A tryptophan on a helix of a mycobacterial short-chain dehydrogenase is the landmark of this binding site. Around it lie small and nonpolar side chains, a few polar ones, and a β-strand whose backbone is available for pairing. A 67-residue minibinder is set against this surface. All structures and effects described here are computed predictions, judged at the interface, and none has been measured.

Target: MAGKGGGAIVNIGSAAGTNGEPFFGAYAGAKEAIRGMSKAAALEWGREGIRVNVVCPLAETDGLRVLRDAAPKHYDRVVKSTALRRIGDPATDIGGVVAFLVGPDAAYLTGQTLLADGGAGAFR

Starting binder: MRKYYYEVEFRPFEVGGRRIYQFIVRFYDEDGRLLDTSTIFASSSSIERFALKLLEKQYFELEAEEQ

Co-folded model of the target and the binder:
């Protein structure tokens, strides 16, 4: 709790692949409000030792597996959009990043947005 | 739009030998259509209050903008 020390929060900047369906239109849109609010929370709650960061993932969820089967050419375009030429594994490629951000090795990281997407968003 | 409904799913799990806590919030319109899903991970259950406050703030801001 607030009087006992700090904590860490990781907010997910995209809902891509969690339920598979788009909500308001564009599939790949990052939610800017999430980043803004997470940055404000990091600033406000930093004095209580609470760190707040955002991860924007690209990972092989059930929705991407369905896409791979149903539209392999489209799936290949997604793979080619990554510098690492592969889609991430949810547990190792995304889960490991979250574990790092909430853990002690990330103690000086707050208010940041990290693209865990194999480089897909870095070259635009 | 008149009302938005949401539900919160809470999941503890382990990643890299560390227990972490996932909060999943599903936001619905009054017809029951899923509008948005948000996920937050927290380092301990003791900061749950802060994680939920951040999620509520996100949805309160969206509701205010639509009014």
């Amino acid at each position: 709790m607030a009087g006992k020390g700090g904590g860490a929060i990781v907010n997910i900047g995209s809902a891509a692949g969690t339920n598979g369906e788009p909500f308001f239109g564009a599939y790949a849109g990052a939610k800017e409000a999430i980043r803004g609010m997470s940055k404000a929370a990091a600033l406000e709650w930093g004095r209580e030792g609470i760190r707040v960061n955002v991860v924007c993932p690209l990972a092989e969820t059930d929705g991407l597996r369905v896409l791979r089967d149903a539209a392999p050419k489209h799936y290949d375009r997604v793979v080619k959009s990554t510098a690492l030429r592969r889609i991430g594994d949810p547990a190792t490629d995304i889960g490991g990043v979250v574990a790092f951000l909430v853990g002690p090795d990330a103690a000086y990281l707050t208010g940041q947005t990290l693209l865990a997407d194999g480089g897909a968003g870095a070259f635009r | 739009m008149r009302k938005y409904y949401y539900e919160v799913e809470f999941r503890p799990f382990e990643v890299g030998g560390r227990r972490i806590y996932q909060f999943i919030v599903r936001f619905y319109d009054e017809d029951g259509r899923l509008l948005d899903t948000s996920t937050i991970f927290a380092s301990s259950s003791s900061i749950e209050r802060f994680a939920l406050k951040l999620l509520e703030k996100q949805y309160f801001e969206l509701e205010a903008e639509e009014q």

At the start, the binder's third strand pairs with the target's strand: binder T39, F41 and the adjoining S43 form backbone hydrogen bonds to target I12, V10 and A8. The binder's helix lies across target M37 and W45, while its first two strands reach target A99 to P104. Each trial mutates the incumbent, the best design so far, and is compared with it. Mutations always refer to the binder.

## Trial 1: R18K

What is R18K predicted to do to binding? It leaves binding about unchanged. Binder R18, on the second strand, rests against target G103 and P104. Lysine keeps the positive charge, but the variant cannot be placed reliably, so its contacts are unknown and the tie is uncertain. R18 stays.

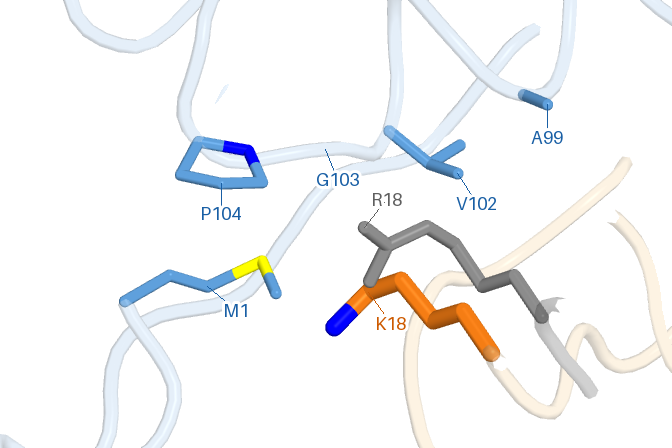
R18K near target G103 and P104, with the old side chain gray, the new one orange and target residues blue. Throughout, dashed lines are the polar contacts of just the one model drawn; the text goes by what most predictions agree on, which may be fewer bonds.

## Trial 2: F50H and K53D

Do F50H and K53D bring about stronger predicted binding than the incumbent's? Yes, stronger binding results. Both sit on the binder's helix. F50 touches target A2, W45, E48 and I50; histidine gives up A2, keeps the others and hydrogen-bonds to target E48. A polar ring plausibly suits a spot where tryptophan and glutamate meet. Binder residue 53 leans on target W45 with either charge. The credit cannot be divided, and both mutations are carried forward.

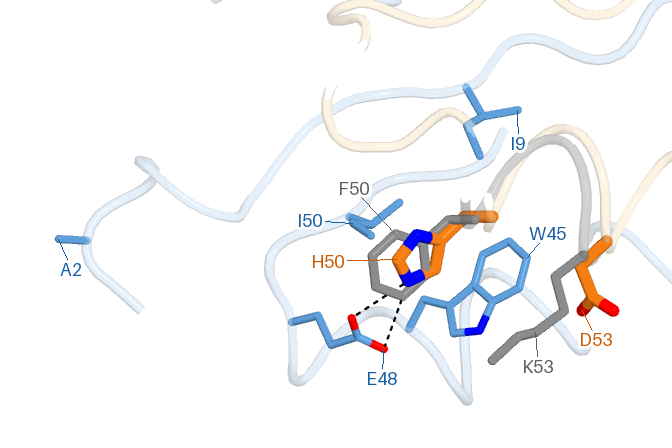
F50H and K53D beside target W45, E48 and I50.

## Trial 3: L34Q and E65A

Are L34Q and E65A predicted to strengthen or weaken binding? Neither; it stays about the same. Binder position 34, in a loop, has no lasting contact with the target before or after. E65, near the end of the binder's helix, only grazes target G29 and A30, and alanine withdraws from them. Binder K57 also loses target M37. These contacts appear to matter little here, and neither mutation is kept.

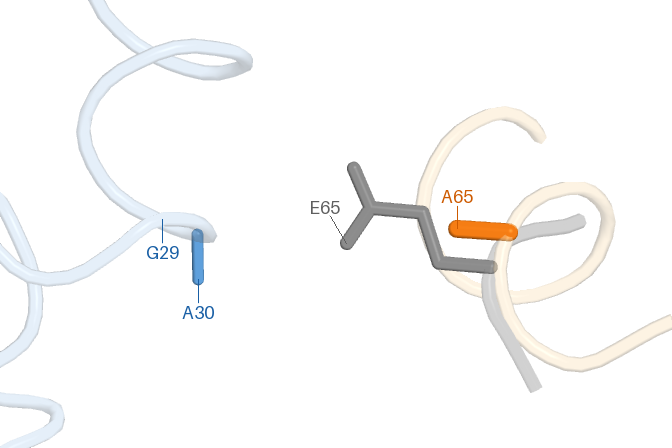
E65A near target G29 and A30.

## Trial 4: I40V

What happens to predicted binding when the binder carries I40V? It probably improves. Binder I40, on the pairing strand, contacts target N11. Valine is one carbon smaller, yet touches both N11 and I9. The binder shifts, bringing its L62 against target A33 and I34. Valine retains the β-branching that suits a strand, and its smaller size may let the binder settle more snugly. This variant becomes the incumbent.

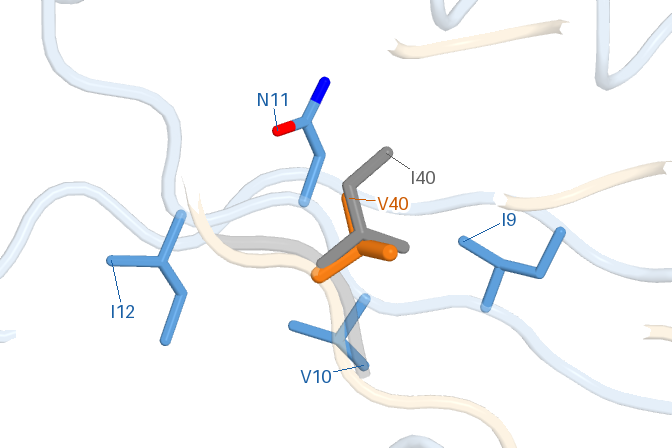
I40V beside target I9 and N11.

## Trial 5: F41Y and L54Y

Do F41Y and L54Y cost us any predicted binding? Yes, a great deal. At binder position 41, tyrosine keeps phenylalanine's backbone bond to target V10 and its contacts with I12 and V98. On the binder's helix, L54 touches target M37 and W45; tyrosine adds N11, S38 and A41, hydrogen-bonding to N11 and S38. Binder L62 trades target I34 for A30. The richer contacts do not explain the loss, and the pair is dropped.

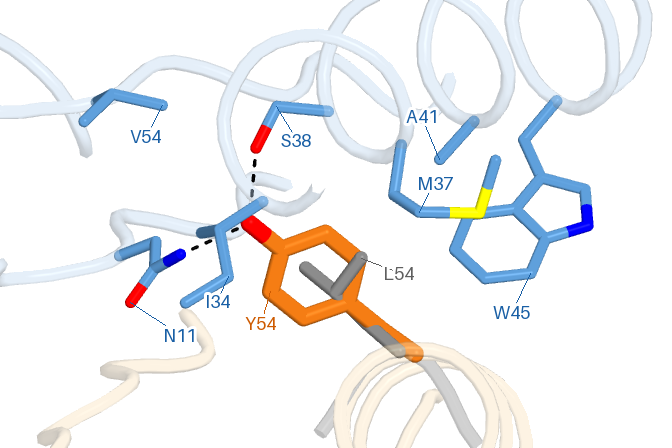
L54Y among target N11, M37, S38, A41 and W45.

## Trial 6: I47V, H50L and Q58N

Is the variant with I47V, H50L and Q58N predicted to bind better than the incumbent, worse, or the same? Far worse, with no dependable placement on the target. In the incumbent, the binder's loop residue I47 touches target G7, I9 and I50, its H50 hydrogen-bonds to target E48, and its Q58 to target N11. Leucine cannot make the histidine's bond, while valine and asparagine shorten the reach of the other two. Any of these could be responsible, and none is kept.

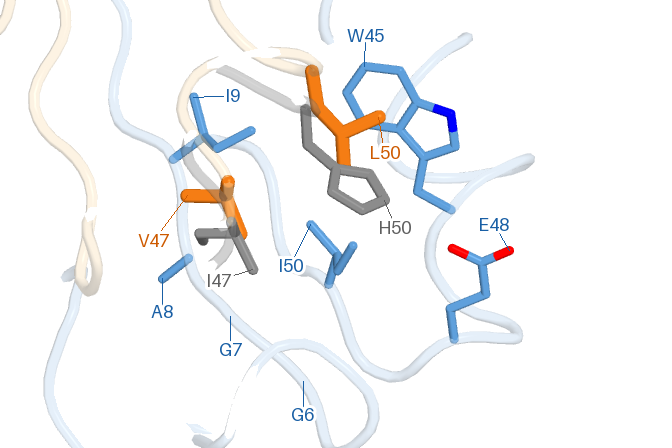
I47V and H50L near target G7, I9, W45, E48 and I50.

## Trial 7: F41Y and A42F

What are F41Y and A42F predicted to do to binding? They impair it severely, and the binder's position becomes uncertain. Binder A42 only brushes target A8 and I9, but it lies between F41 and S43, which both bond to the target's backbone. A large ring there might obstruct the pairing, though the accompanying tyrosine could also contribute. The incumbent stands.

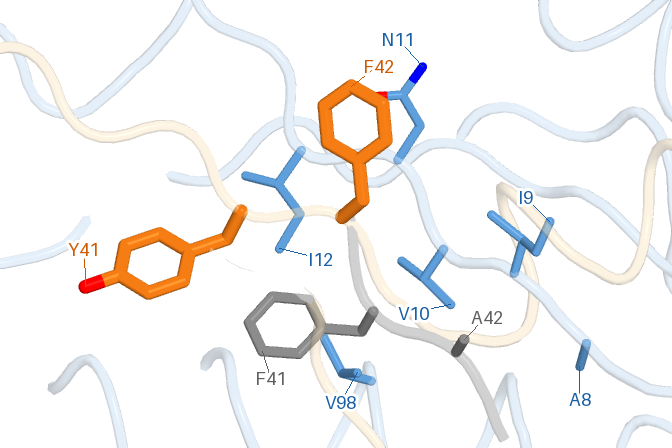
A42F and F41Y, laid onto the earlier design's pose, near target A8, I9, V10, I12 and V98.

## Trial 8: L54Y

Does L54Y alone bring about stronger predicted binding? No, binding weakens sharply. Binder L54 nestles against target M37 and W45, whereas the tyrosine variant finds no trustworthy placement. This mutation by itself could therefore account for the loss in trial 5. The larger ring may be hard to accommodate with the rest of the binder as it now stands. Leucine is retained.

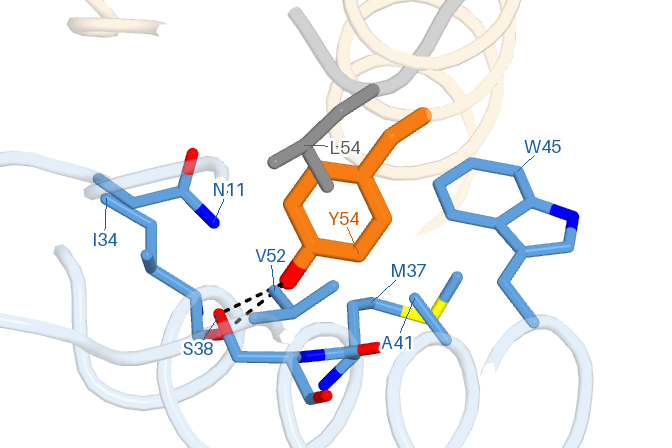
L54Y near target N11, M37, S38 and W45.

## Trial 9: F41Y

Is F41Y alone predicted to strengthen or weaken binding? It is predicted to weaken it. Tyrosine preserves the backbone bond to target V10 and the contacts with target I12 and V98, nonpolar partners that offer its hydroxyl little. The visible losses lie elsewhere: binder R18 no longer bonds to the backbone of target A99, binder D53 leaves target W45, and binder L62 leaves target A33. The ring may unsettle this particular fit. F41 stays.

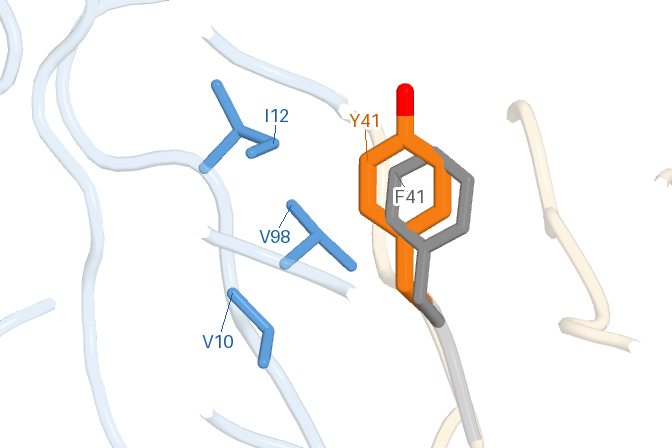
F41Y beside target V10, I12 and V98.

## Trial 10: V40L, F41L and K57V

What happens to predicted binding with V40L, F41L and K57V? It probably deteriorates. Each new side chain keeps its predecessor's partners: target I9 and N11 for binder position 40, V10, I12 and V98 for 41, and M37 for 57. Further along the helix, binder E61 loses target A33 and binder L62 loses target I34. Leucine generally favors strands less than valine does, and valine is a poor helix former, but no single cause is isolated. All are discarded.

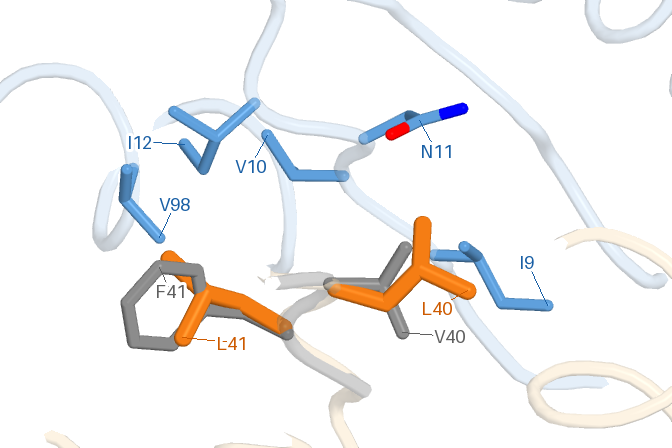
F41L and V40L along target I9, V10, N11, I12 and V98.

## Trial 11: I47L, K57R and E65A

Do I47L, K57R and E65A cost us any predicted binding? No, they gain binding. Leucine at binder position 47 keeps target G7 and I50 but releases I9. Arginine at 57 still lies against target M37 and adds a salt bridge to target E44. Alanine at 65 gives up the glutamate's contact and hydrogen bond with target A33, and binder L62 moves from target I34 to A30. The salt bridge is a plausible source of the gain, though it is not tested separately. All three enter the incumbent.

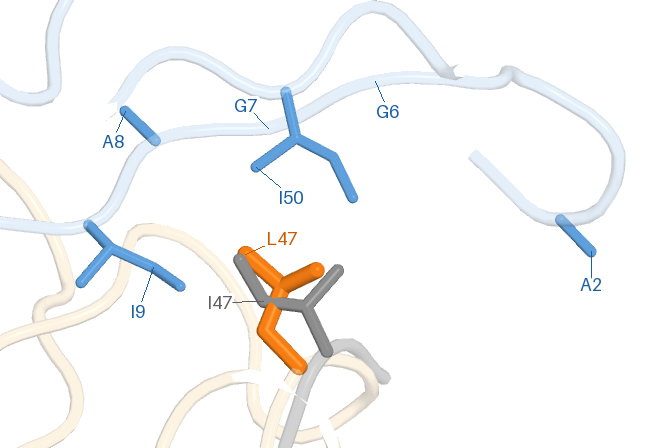
I47L near target G7, A8, I9 and I50.

## Trial 12: E48L

Is the E48L variant predicted to bind better than the incumbent, worse, or the same? About the same. The binder's own E48, on its helix, makes no sustained contact with the target, and neither does leucine. Binder L47 picks up target A8 without evident benefit. A nonpolar side chain presumably adds little when it has nothing to rest against, and the glutamate stays.

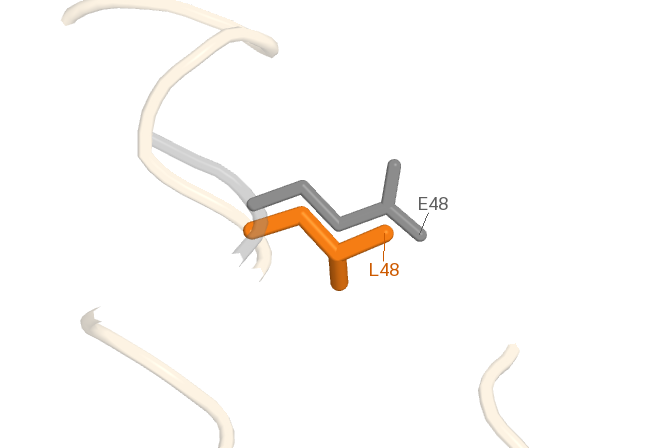
E48L, with no target residue close enough to draw.

## Trial 13: L54Y and E61I

What are L54Y and E61I predicted to do to binding? They enhance it. Binder L54 now touches target N11, M37 and W45; tyrosine keeps these, adds S38 and V52, and hydrogen-bonds to N11 and S38. Binder E61 touches target A33 and M37, and isoleucine extends this to A30 and I34, replacing a charge on a nonpolar patch. Binder L62 returns to target I34, leaving A30 and A33.

Both mutations are carried forward. Since L54Y fares badly in trials 5 and 8, its effect may depend on I61 or on the mutations from trial 11. Alternatively, I61 may supply the whole gain.

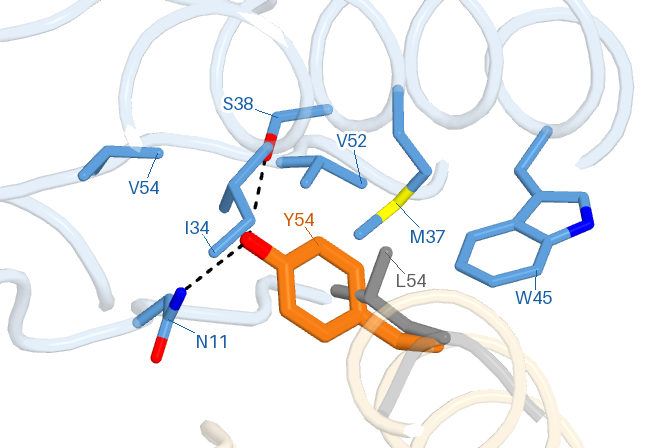
L54Y among target N11, M37, S38, W45 and V52.

## Trial 14: F41Y

Does F41Y bring about stronger predicted binding in this setting? No; it roughly matches the incumbent. Tyrosine again reproduces phenylalanine's contacts with target V10, I12 and V98, and this time nothing is lost elsewhere. The hydroxyl seems tolerable here but finds no bonding partner on the target. F41 is retained.

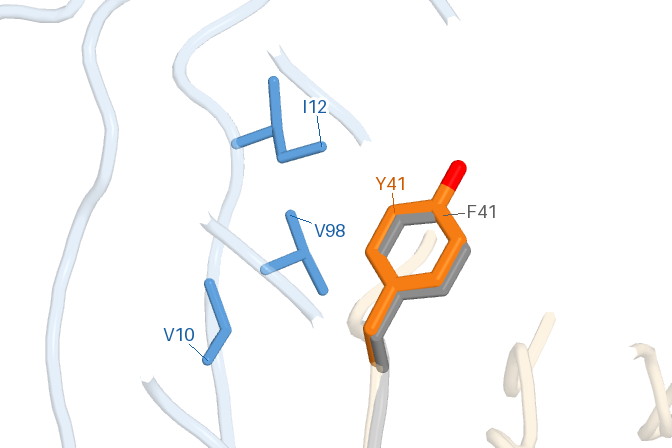
F41Y near target V10, I12 and V98.

## Trial 15: T39V and L62V

Are T39V and L62V predicted to strengthen or weaken binding? They are predicted to weaken it. Binder T39 by now only skims target N11, and valine skims N11 and I12. Binder residue 62 touches target I34 as either leucine or valine, and binder A65 gains target A30. These contacts do not explain the decline, although a shorter, β-branched residue may suit the helix less well. Neither mutation is kept.

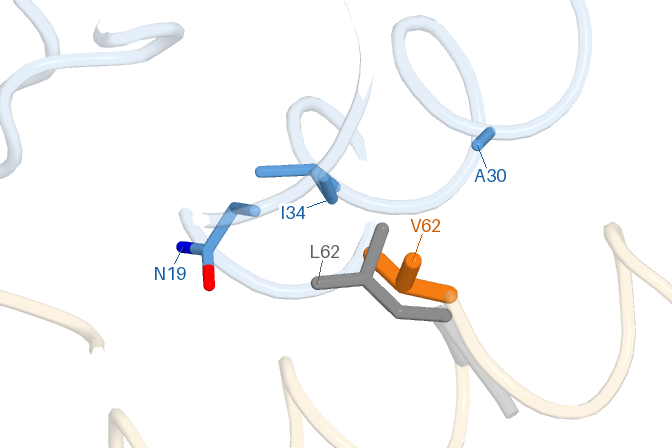
L62V near target A30 and I34.

## Trial 16: T39V, F41Y and A51T

What happens to predicted binding with T39V, F41Y and A51T? It probably deteriorates. Binder V39 rests on target I12 and restores the backbone bond to it, while Y41 keeps the usual contacts. On the binder's helix, residue 51 only grazes target I9 as alanine or threonine. Binder V40, however, loses target I9, and binder R18 loses target G103. The restored bond evidently is not enough, and the incumbent stands.

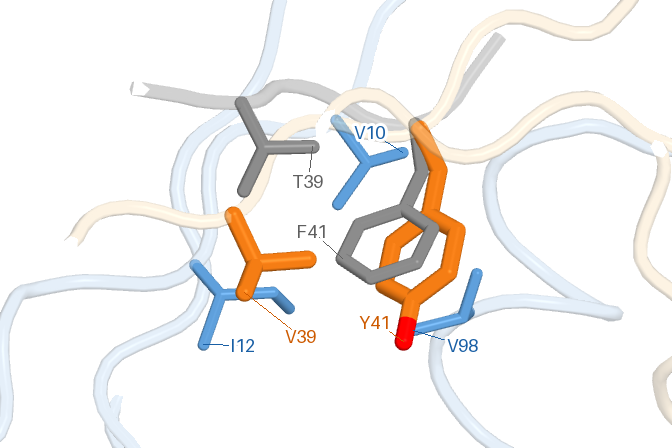
F41Y and T39V along target V10, I12 and V98.

## Trial 17: Q58M

Does Q58M cost us any predicted binding? Yes, binding is lost. Binder Q58 hydrogen-bonds to target N11 and touches target I34. Methionine keeps I34 and adds M37 but forfeits the bond, and binder I61 slips off target I34. Extra nonpolar contact apparently cannot replace a polar partner for the asparagine. Q58 stays.

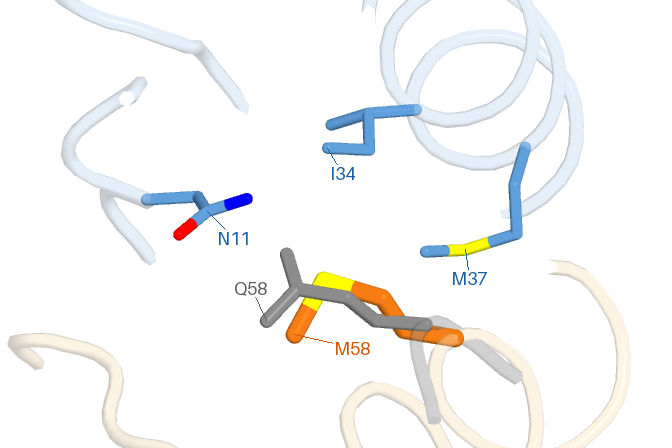
Q58M among target N11, I34 and M37.

## Trial 18: F41Y and A51T

Is the variant with F41Y and A51T predicted to bind better than the incumbent, worse, or the same? Worse. Both positions keep their contacts; binder T39 regains its bond and contact with target I12, and binder L35 reaches target F23. As in trial 16, though, binder V40 loses target I9 and binder R18 loses target G103. Because F41Y alone is neutral on this incumbent, A51T is the likely cause, perhaps by crowding the space beside target I9. The pair is dropped.

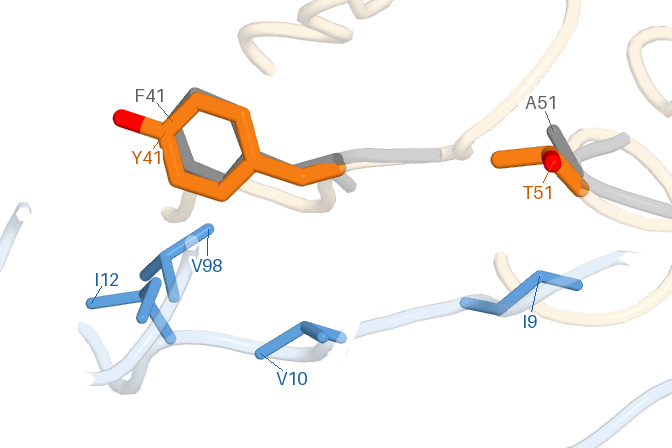
F41Y and A51T near target I9, V10, I12 and V98.

## The resulting design

The best design overall comes from trial 13 and carries I40V, I47L, F50H, K53D, L54Y, K57R, E61I and E65A. It is predicted to bind far better than the starting binder, with a confidently modelled interface.

Final binder: MRKYYYEVEFRPFEVGGRRIYQFIVRFYDEDGRLLDTSTVFASSSSLERHALDYLERQYFILEAAEQ

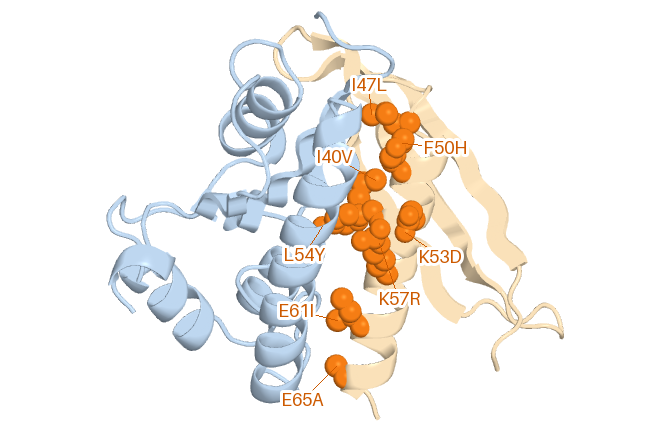
The whole final complex, with the target pale blue, the binder pale orange and side chains that differ from the start as orange spheres.

## What the target wants

The predictions favor a strand that pairs with the target's backbone, through binder F41 at target V10 and binder S43 at target A8. Compact valine suits position 40, and phenylalanine at 41 covers target I12 and V98. Binder V15, R18 and I20 extend the interface around target A99.

Along the binder's helix, the favored designs match polar groups individually: H50 to target E48, R57 to target E44, and Q58 to target N11. Binder H50, D53 and Y54 gather at target W45, while nonpolar I61 and L62 meet the patch around target I34. Y54 also bonds to target N11 and S38, but is favored only alongside I61 and the mutations of trial 11. Apart from V40 and Q58, the individual shares of these substituted positions in the gains remain uncertain.

The predictions argue against removing the polar amide at binder position 58 and, more tentatively, against enlarging the alanines at 42 and 51. Tyrosine at 41 is neutral at best, and mutations away from the interface, at binder positions 34 and 48, bring no predicted gain.